The surface this binder covers combines exposed leucine, isoleucine and methionine side chains on helices with a neighbouring loop and several acidic residues. It belongs to a bacterial carrier domain-containing protein, and the binder is a 121-residue nanobody.

Target sequence: MQDEKQDLELFDKLVGHIGEFVERDVSHLTPRSHLNNSIEGMSSLKMIELLLYLEDCFGVDFEESAMDKLETMQDLEDYIRQTQDAARQQA

Starting nanobody: EVQLVESGGGLVQPGGSLTLSCAASGFTFSDSAMAWYRQAPGKKRELVAGIGDGGETLYMDSVKGRFTISRDNAKNSVYLQMNSLRAEDTAVYYCARFHGESEPGRLIFHWGQGTLVTVSS

Predicted complex (target, then binder):
């Protein structure tokens, strides 16, 4: 198991899945990129559809309290990591 | 100052109908995607329906075919027509504004105060 590289791998997977969803190159995204305005042509409604897509990709559930706090790619990555870690430890 | 004011909630019998309204002010309404969320007692707040600034809509499976979201940009208002109401639709319904793309910010930028819908026989 190569667990020591999960941080870099998770961000790259996240960007990859976003690119798959929007069907274009989003390699410009950085951890500081704001979710609401860093993807050209991405409406806020489409962003909600993206989050539902990512739930399936990562096996997580985006609760309403997380939605209030999501501003950046780092926030999104952190939430996914914490949720996946919690699920593994409780399994 | 941004305000989202919901109205139209109330008590209704199963199978009945209600129309919720959300009057918006303090921002360029036509540029914002809007949504209705609801929170039932003891449950997390959940998406019900969304409507984009271009009029595209999104419905959760639990409400498809029964609820219709619409907007009137001339009146700065978003509506939720709820038909064939069931007991499980009992909740506080919240209007939400999504952040536009012109400034960095949270995905959901503003919430209304909520309006209570009770479906009971």
């Amino acid at each position: 198991m190569q667990d020591e590289k999960q941080d870099l791998e998770l961000f790259d997977k996240l960007v990859g899945h976003i690119g798959e969803f929007v069907e274009r190159d989003v390699s410009h995204l950085t951890p500081r990129s704001h979710l609401n305005n860093s993807i050209e042509g991405m409406s806020s409604l489409k962003m909600i559809e993206l989050l539902l897509y990512l739930e399936d990709c990562f096996g997580v559930d985006f609760e309403e309290s997380a939605m209030d706090k999501l501003e950046t790619m780092q926030d999104l990555e952190d939430y996914i990591r914490q949720t996946q870690d919690a699920a593994r430890q409780q399994a | 100052e941004v305000q989202l004011v919901e109205s139209g909630g109330g008590l209704v019998q199963p199978g009945g109908s209600l129309t919720l309204s959300c009057a918006a002010s303090g921002f360029t309404f036509s540029d914002s995607a809007m949504a209705w969320y609801r929170q039932a007692p003891g449950k997390k707040r959940e998406l019900v329906a969304g409507i984009g600034d271009g009029g595209e809509t999104l419905y959760m499976d639990s409400v498809k075919g029964r609820f219709t979201i619409s907007r009137d940009n001339a009146k700065n208002s978003v509506y939720l027509q709820m038909n064939s109401l069931r007991a499980e639709d009992t909740a506080v319904y919240y209007c939400a504004r999504f952040h536009g793309e012109s400034e960095p910010g949270r995905l959901i930028f503003h919430w209304g105060q909520g309006t209570l819908v009770t479906v009971s026989s």

Numbering runs sequentially along each chain, not by an antibody scheme. Initially, the nanobody's CDR2 loop rests on target L45 and E49, while CDR3 reaches target N36, S44, M47, I48 and M67. All structures and binding changes here are computed predictions, not observations. Each step mutates the parent sequence, meaning the best design so far, and is compared with it.

## Step 1: G100F

Is the G100F variant a stronger or weaker binder than the parent sequence?

Prediction: Stronger. In CDR3, glycine offers only a backbone hydrogen bond to target N36. Phenylalanine packs against L35, N36, S44 and M47, and its backbone bonds to S44. The ring probably fills space that glycine leaves empty. G100F joins the parent sequence.

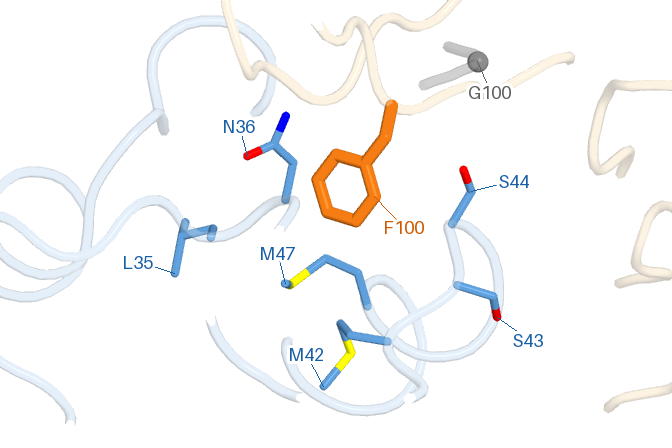
G100F, with the old binder laid onto the new pose, shows the old residue in gray, the new in orange, and target L35, N36, M42, S43, S44 and M47 in blue. Only one of the repeated predictions is pictured each time, with dashes for its possible hydrogen bonds; some don't hold up in repeat predictions, and the text doesn't count them.

## Step 2: E56K and E101L

What happens to binding if we go with E56K and E101L?

Prediction: It gets weaker. CDR2 position 56 still only grazes target L45, and CDR3 position 101 keeps its backbone bond to N36. Elsewhere, binder M60 and F98 lose packing against target leucines. Neither mutation can be singled out.

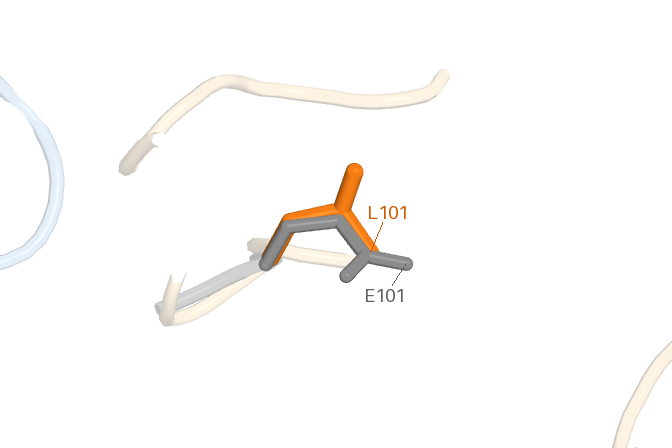
E101L is shown with no target residue near enough to draw.

## Step 3: G52V and G105S

Would G52V with G105S make this binder worse or better?

Prediction: Far worse. G52 in CDR2 skims target L45, and G105 in CDR3 skims N36, L70 and E71. The variant cannot be placed reliably on the target, so no new contacts explain the drop.

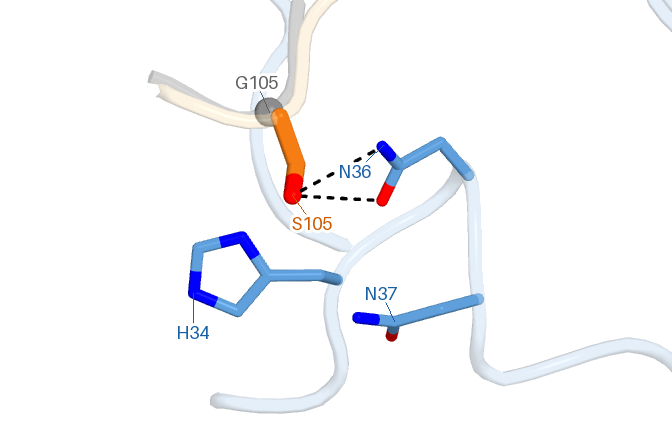
G105S appears beside target H34, N36 and N37.

## Step 4: F100R and L107I

What is the verdict on F100R with L107I?

Prediction: Detrimental. Arginine hydrogen-bonds to target N36 and M42 but gives up the ring's packing on L35 and M47. CDR3 residue 107 shifts from target S44 and I48 to L35 and M47, which apparently does not compensate.

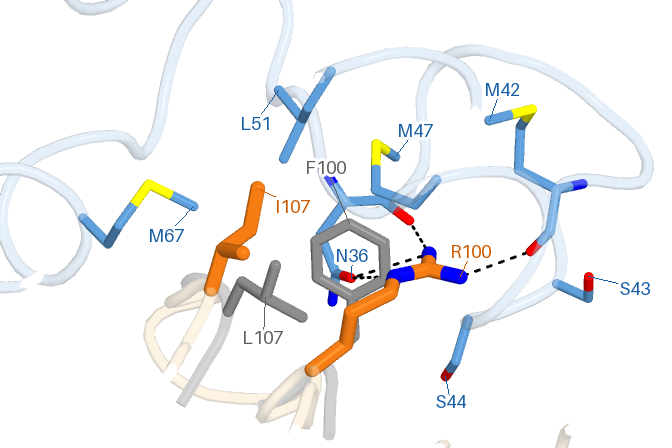
F100R and L107I are drawn with target residues including N36, M42, S44 and M47.

## Step 5: F100R

Is binding preserved with F100R alone?

Prediction: No, it is reduced. Arginine again bonds to the target backbone at N36 and M42 and loses L35 and M47. Those bonds seem a poor trade for nonpolar packing, perhaps because partly burying a charge is costly.

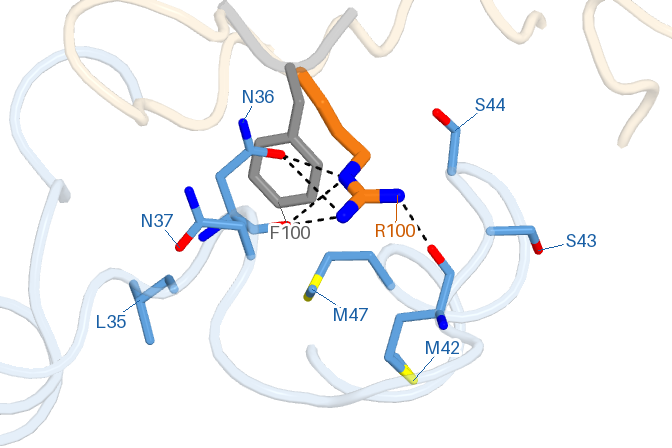
F100R sits among target residues including L35, N36, M42 and M47.

## Step 6: E101S and F109D

Is E101S with F109D an upgrade?

Prediction: No, a downgrade. Residue 101 loses its backbone bond to target N36. In CDR3, F109 lies against target I48 and M67, whereas aspartate finds no lasting contact. A carboxylate probably suits those greasy side chains badly, though either mutation may contribute.

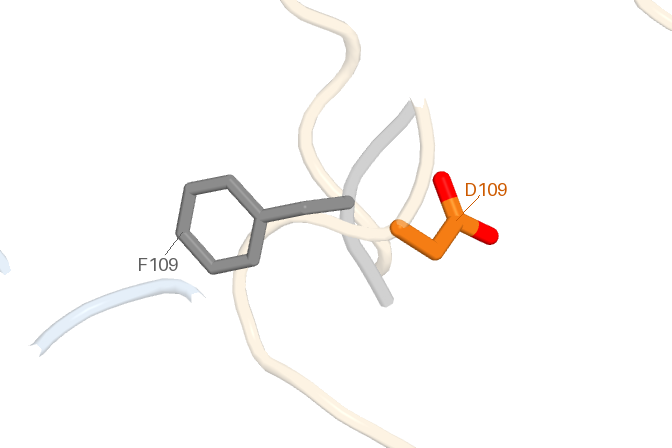
F109D is shown with the old binder laid onto the new pose and no target residue close enough to draw.

## Step 7: E101I and F109L

Does E101I with F109L give a stronger or weaker binder?

Prediction: Weaker. I101 lacks the backbone bond to target N36. L109 keeps target M67 and adds E64, but no longer reaches I48. Being hydrophobic may not suffice at 109, although the paired change leaves that uncertain.

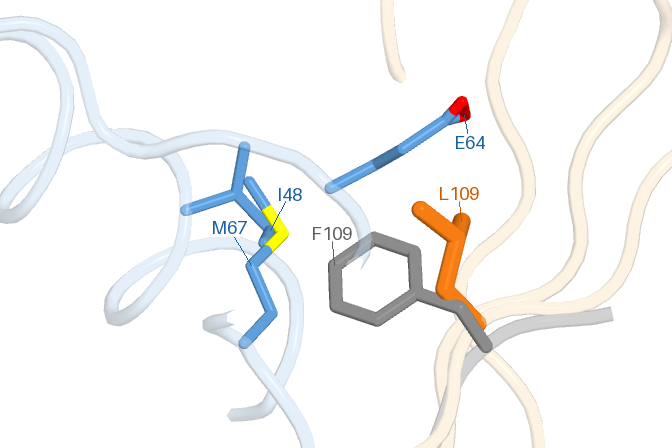
F109L is drawn with target I48, E64 and M67.

## Step 8: G50Y and F109M

What happens to binding with G50Y and F109M?

Prediction: It gets much weaker. In the parent sequence, G50 in CDR2 just brushes target L45, and F109 covers I48 and M67. The variant has no dependable modelled arrangement. Crowding by tyrosine is plausible, but only a guess.

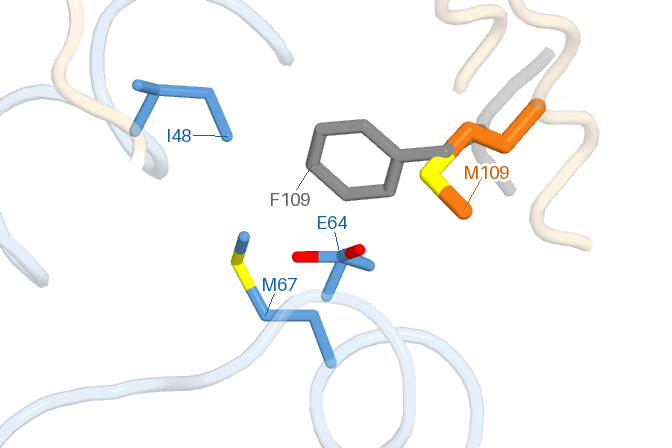
F109M, with the variant laid onto the earlier design's pose, appears beside target I48, E64 and M67.

## Step 9: F98K

Hypothetically, would F98K make binding worse or better?

Prediction: Far worse. F98 in CDR3 rests on target S44, L45 and I48, and with lysine no trustworthy complex emerges. This largely nonpolar patch probably cannot accommodate a charge.

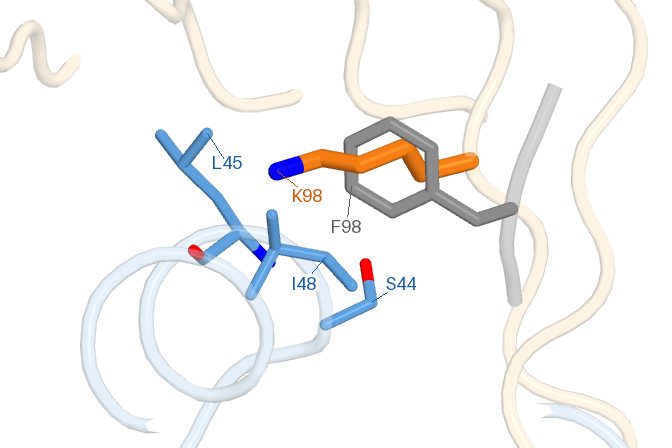
F98K is shown with target S44, L45 and I48.

## Step 10: F100Y and R106K

What is the verdict on F100Y with R106K?

Prediction: Neutral. Tyrosine retains packing on target N36, S44 and M47, suggesting that either aromatic ring serves. In CDR3, K106 keeps target E71 but drops arginine's contacts with D68 and K69. The parent sequence stays unchanged.

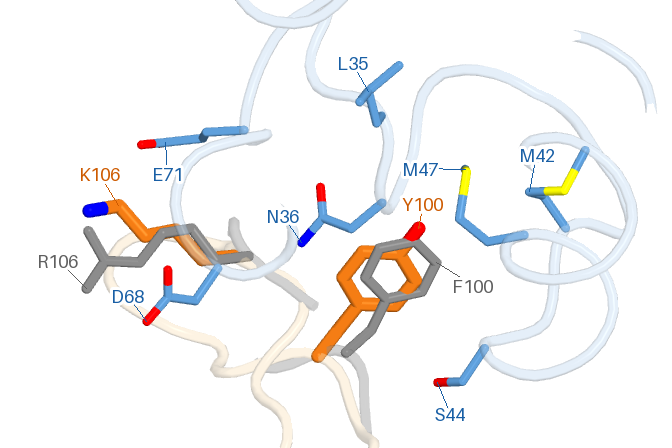
F100Y and R106K appear with target residues including N36, S44, M47, D68 and E71.

## Step 11: F100Q

Is binding preserved in the F100Q variant?

Prediction: No, it is reduced. Glutamine keeps target N36 and S44 and bonds to the M42 backbone, but loses L35 and M47. Since glutamine is uncharged, the weakness it shares with arginine is probably the missing nonpolar ring.

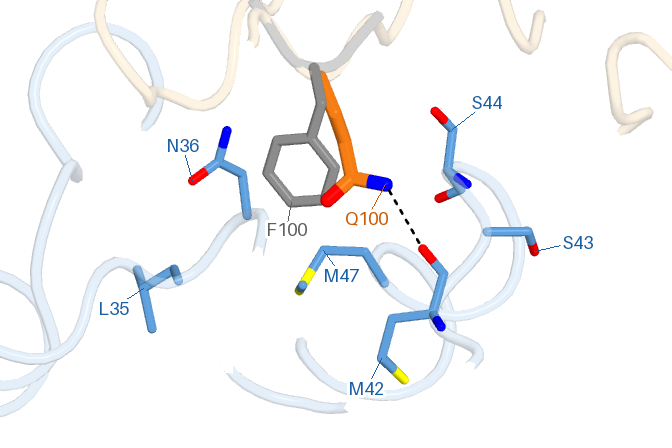
F100Q is drawn with target residues including N36, M42, S44 and M47.

## Step 12: L107R

Is L107R an upgrade?

Prediction: No, a downgrade. Leucine's packing on target S44 and I48 gives way to a salt bridge with D68, while binder R106 loses its own hold on D68. The new bridge seems merely to replace an existing contact, at the cost of packing.

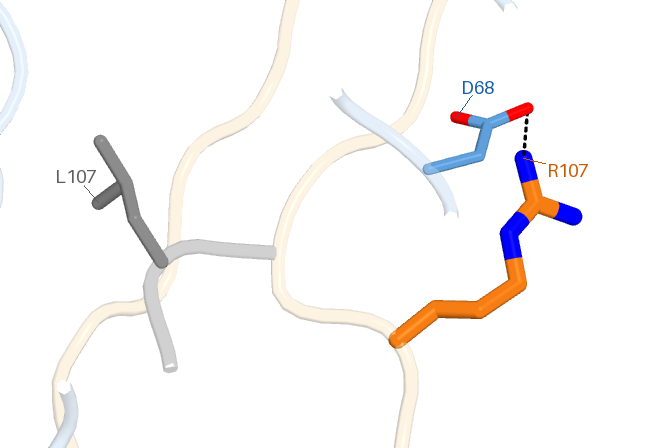
L107R appears beside target D68, with the old binder laid onto the new pose.

## Step 13: L58M

Is the L58M variant stronger or weaker than the parent sequence?

Prediction: Neither, about on par. At this CDR2 position both side chains lie against target L45 and E49, as their similar size and nonpolar character would suggest. Leucine stays.

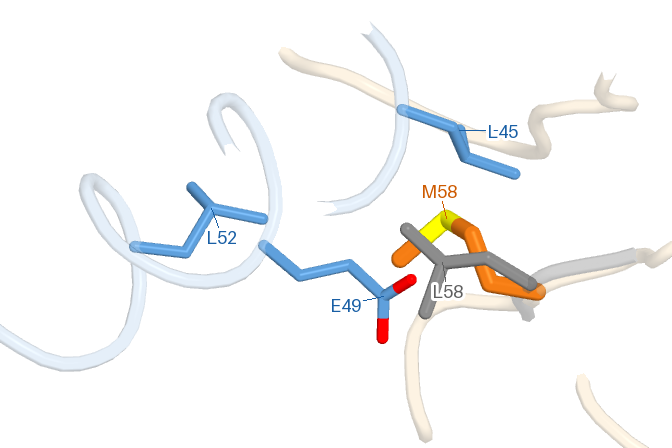
L58M is shown with target L45, E49 and L52.

## Step 14: L58H

What happens to binding if we go with L58H?

Prediction: It gets weaker. Histidine keeps both of leucine's contacts and adds a hydrogen bond to target E49. However, binder M60 loses target L52, F98 loses L45, and R106 loses its bond to D68. The polar ring may unsettle the wider fit.

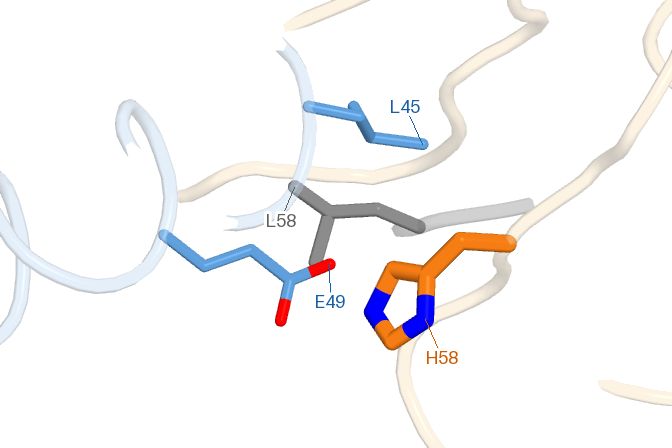
L58H is drawn with target L45 and E49.

## Step 15: F98Y

Would F98Y make this binder worse or better?

Prediction: Worse. Tyrosine keeps target I48 but loses S44 and L45, and binder M60 comes away from target L52. The added hydroxyl may be too polar or too bulky here.

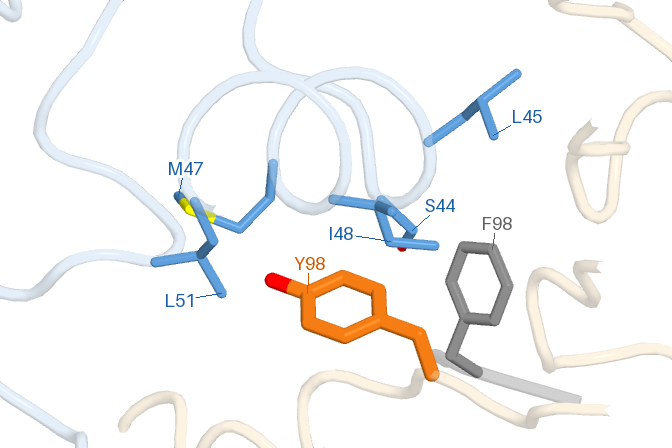
F98Y sits beside target S44, L45, M47, I48 and L51.

## Step 16: G52K and F98L

What is the verdict on G52K with F98L?

Prediction: Neutral. L98 holds target S44 and I48 but releases L45, while K52 packs against L45, possibly compensating. Position 98 thus appears not to need a ring, nor position 52 a glycine. Neither mutation is kept.

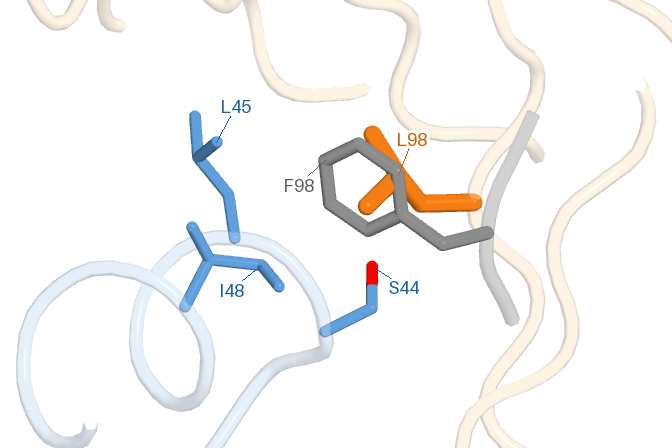
F98L appears with target S44, L45 and I48.

## Step 17: P104T

Is binding preserved in the P104T variant?

Prediction: Preserved and greatly improved. This CDR3 proline only grazes target E71, and threonine only grazes H34 and E71, so the contacts do not explain the gain. Removing proline's backbone constraint might let the loop settle better. P104T joins G100F in the parent sequence.

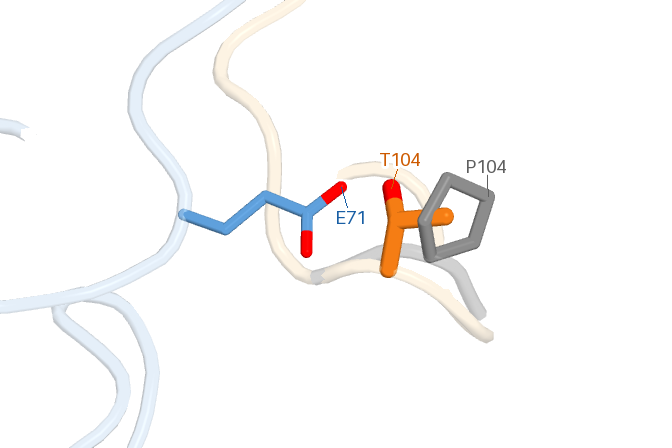
P104T is shown beside target E71.

## Step 18: F98V and R106A

Is F98V with R106A an upgrade?

Prediction: Yes, an upgrade. V98 keeps target I48 and exchanges packing on S44 and L45 for a backbone hydrogen bond to S44. A106 stays against target D68 but gives up the salt bridge to E71, and binder L107 moves from target I48 to M47. Smaller side chains may help CDR3 seat itself, though neither mutation can be credited alone. Both are kept.

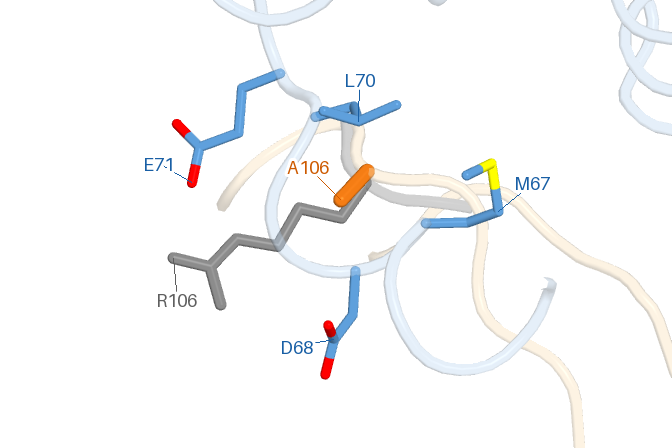
R106A is drawn with target M67, D68, L70 and E71.

## What this target wants

The best design carries F98V, G100F, P104T and R106A, and is predicted to bind far better than the starting nanobody, with a confidently modelled interface.

Final sequence: EVQLVESGGGLVQPGGSLTLSCAASGFTFSDSAMAWYRQAPGKKRELVAGIGDGGETLYMDSVKGRFTISRDNAKNSVYLQMNSLRAEDTAVYYCARVHFESETGALIFHWGQGTLVTVSS

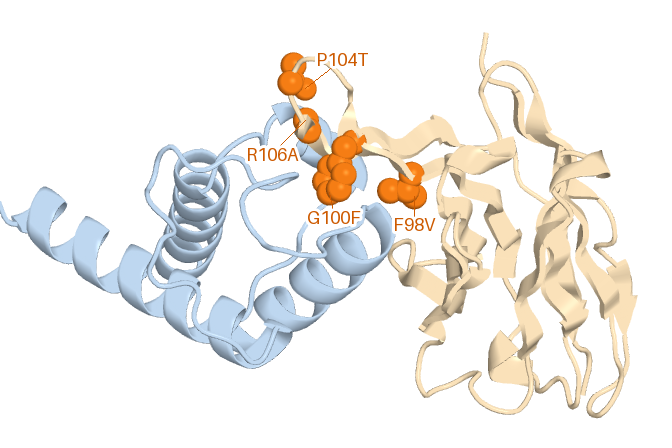
The final complex shows the target in pale blue and the binder in pale orange, with side chains that differ from the start as orange spheres.

The predictions favor a CDR3 that covers target S44, M47, I48 and M67 with nonpolar side chains: an aromatic ring at binder position 100, a hydrophobic residue at 98, where valine can suffice, leucine at 107 and probably phenylalanine at 109. They prefer threonine to proline at 104 and accept alanine at 106. Around this core, leucine or methionine at binder position 58 covers target L45 and E49. In the framework, M60 meets target L52, Y37 and W111 meet E64, and K44 forms a salt bridge with D61.

The predictions argue against lysine or tyrosine at binder position 98, arginine or glutamine at 100, arginine at 107 and histidine at 58. They also suggest caution in replacing binder G50 or G105, each changed only within a pair that fares very badly. On this surface, an added hydrogen bond or salt bridge is seldom predicted to repay the loss of a nonpolar side chain.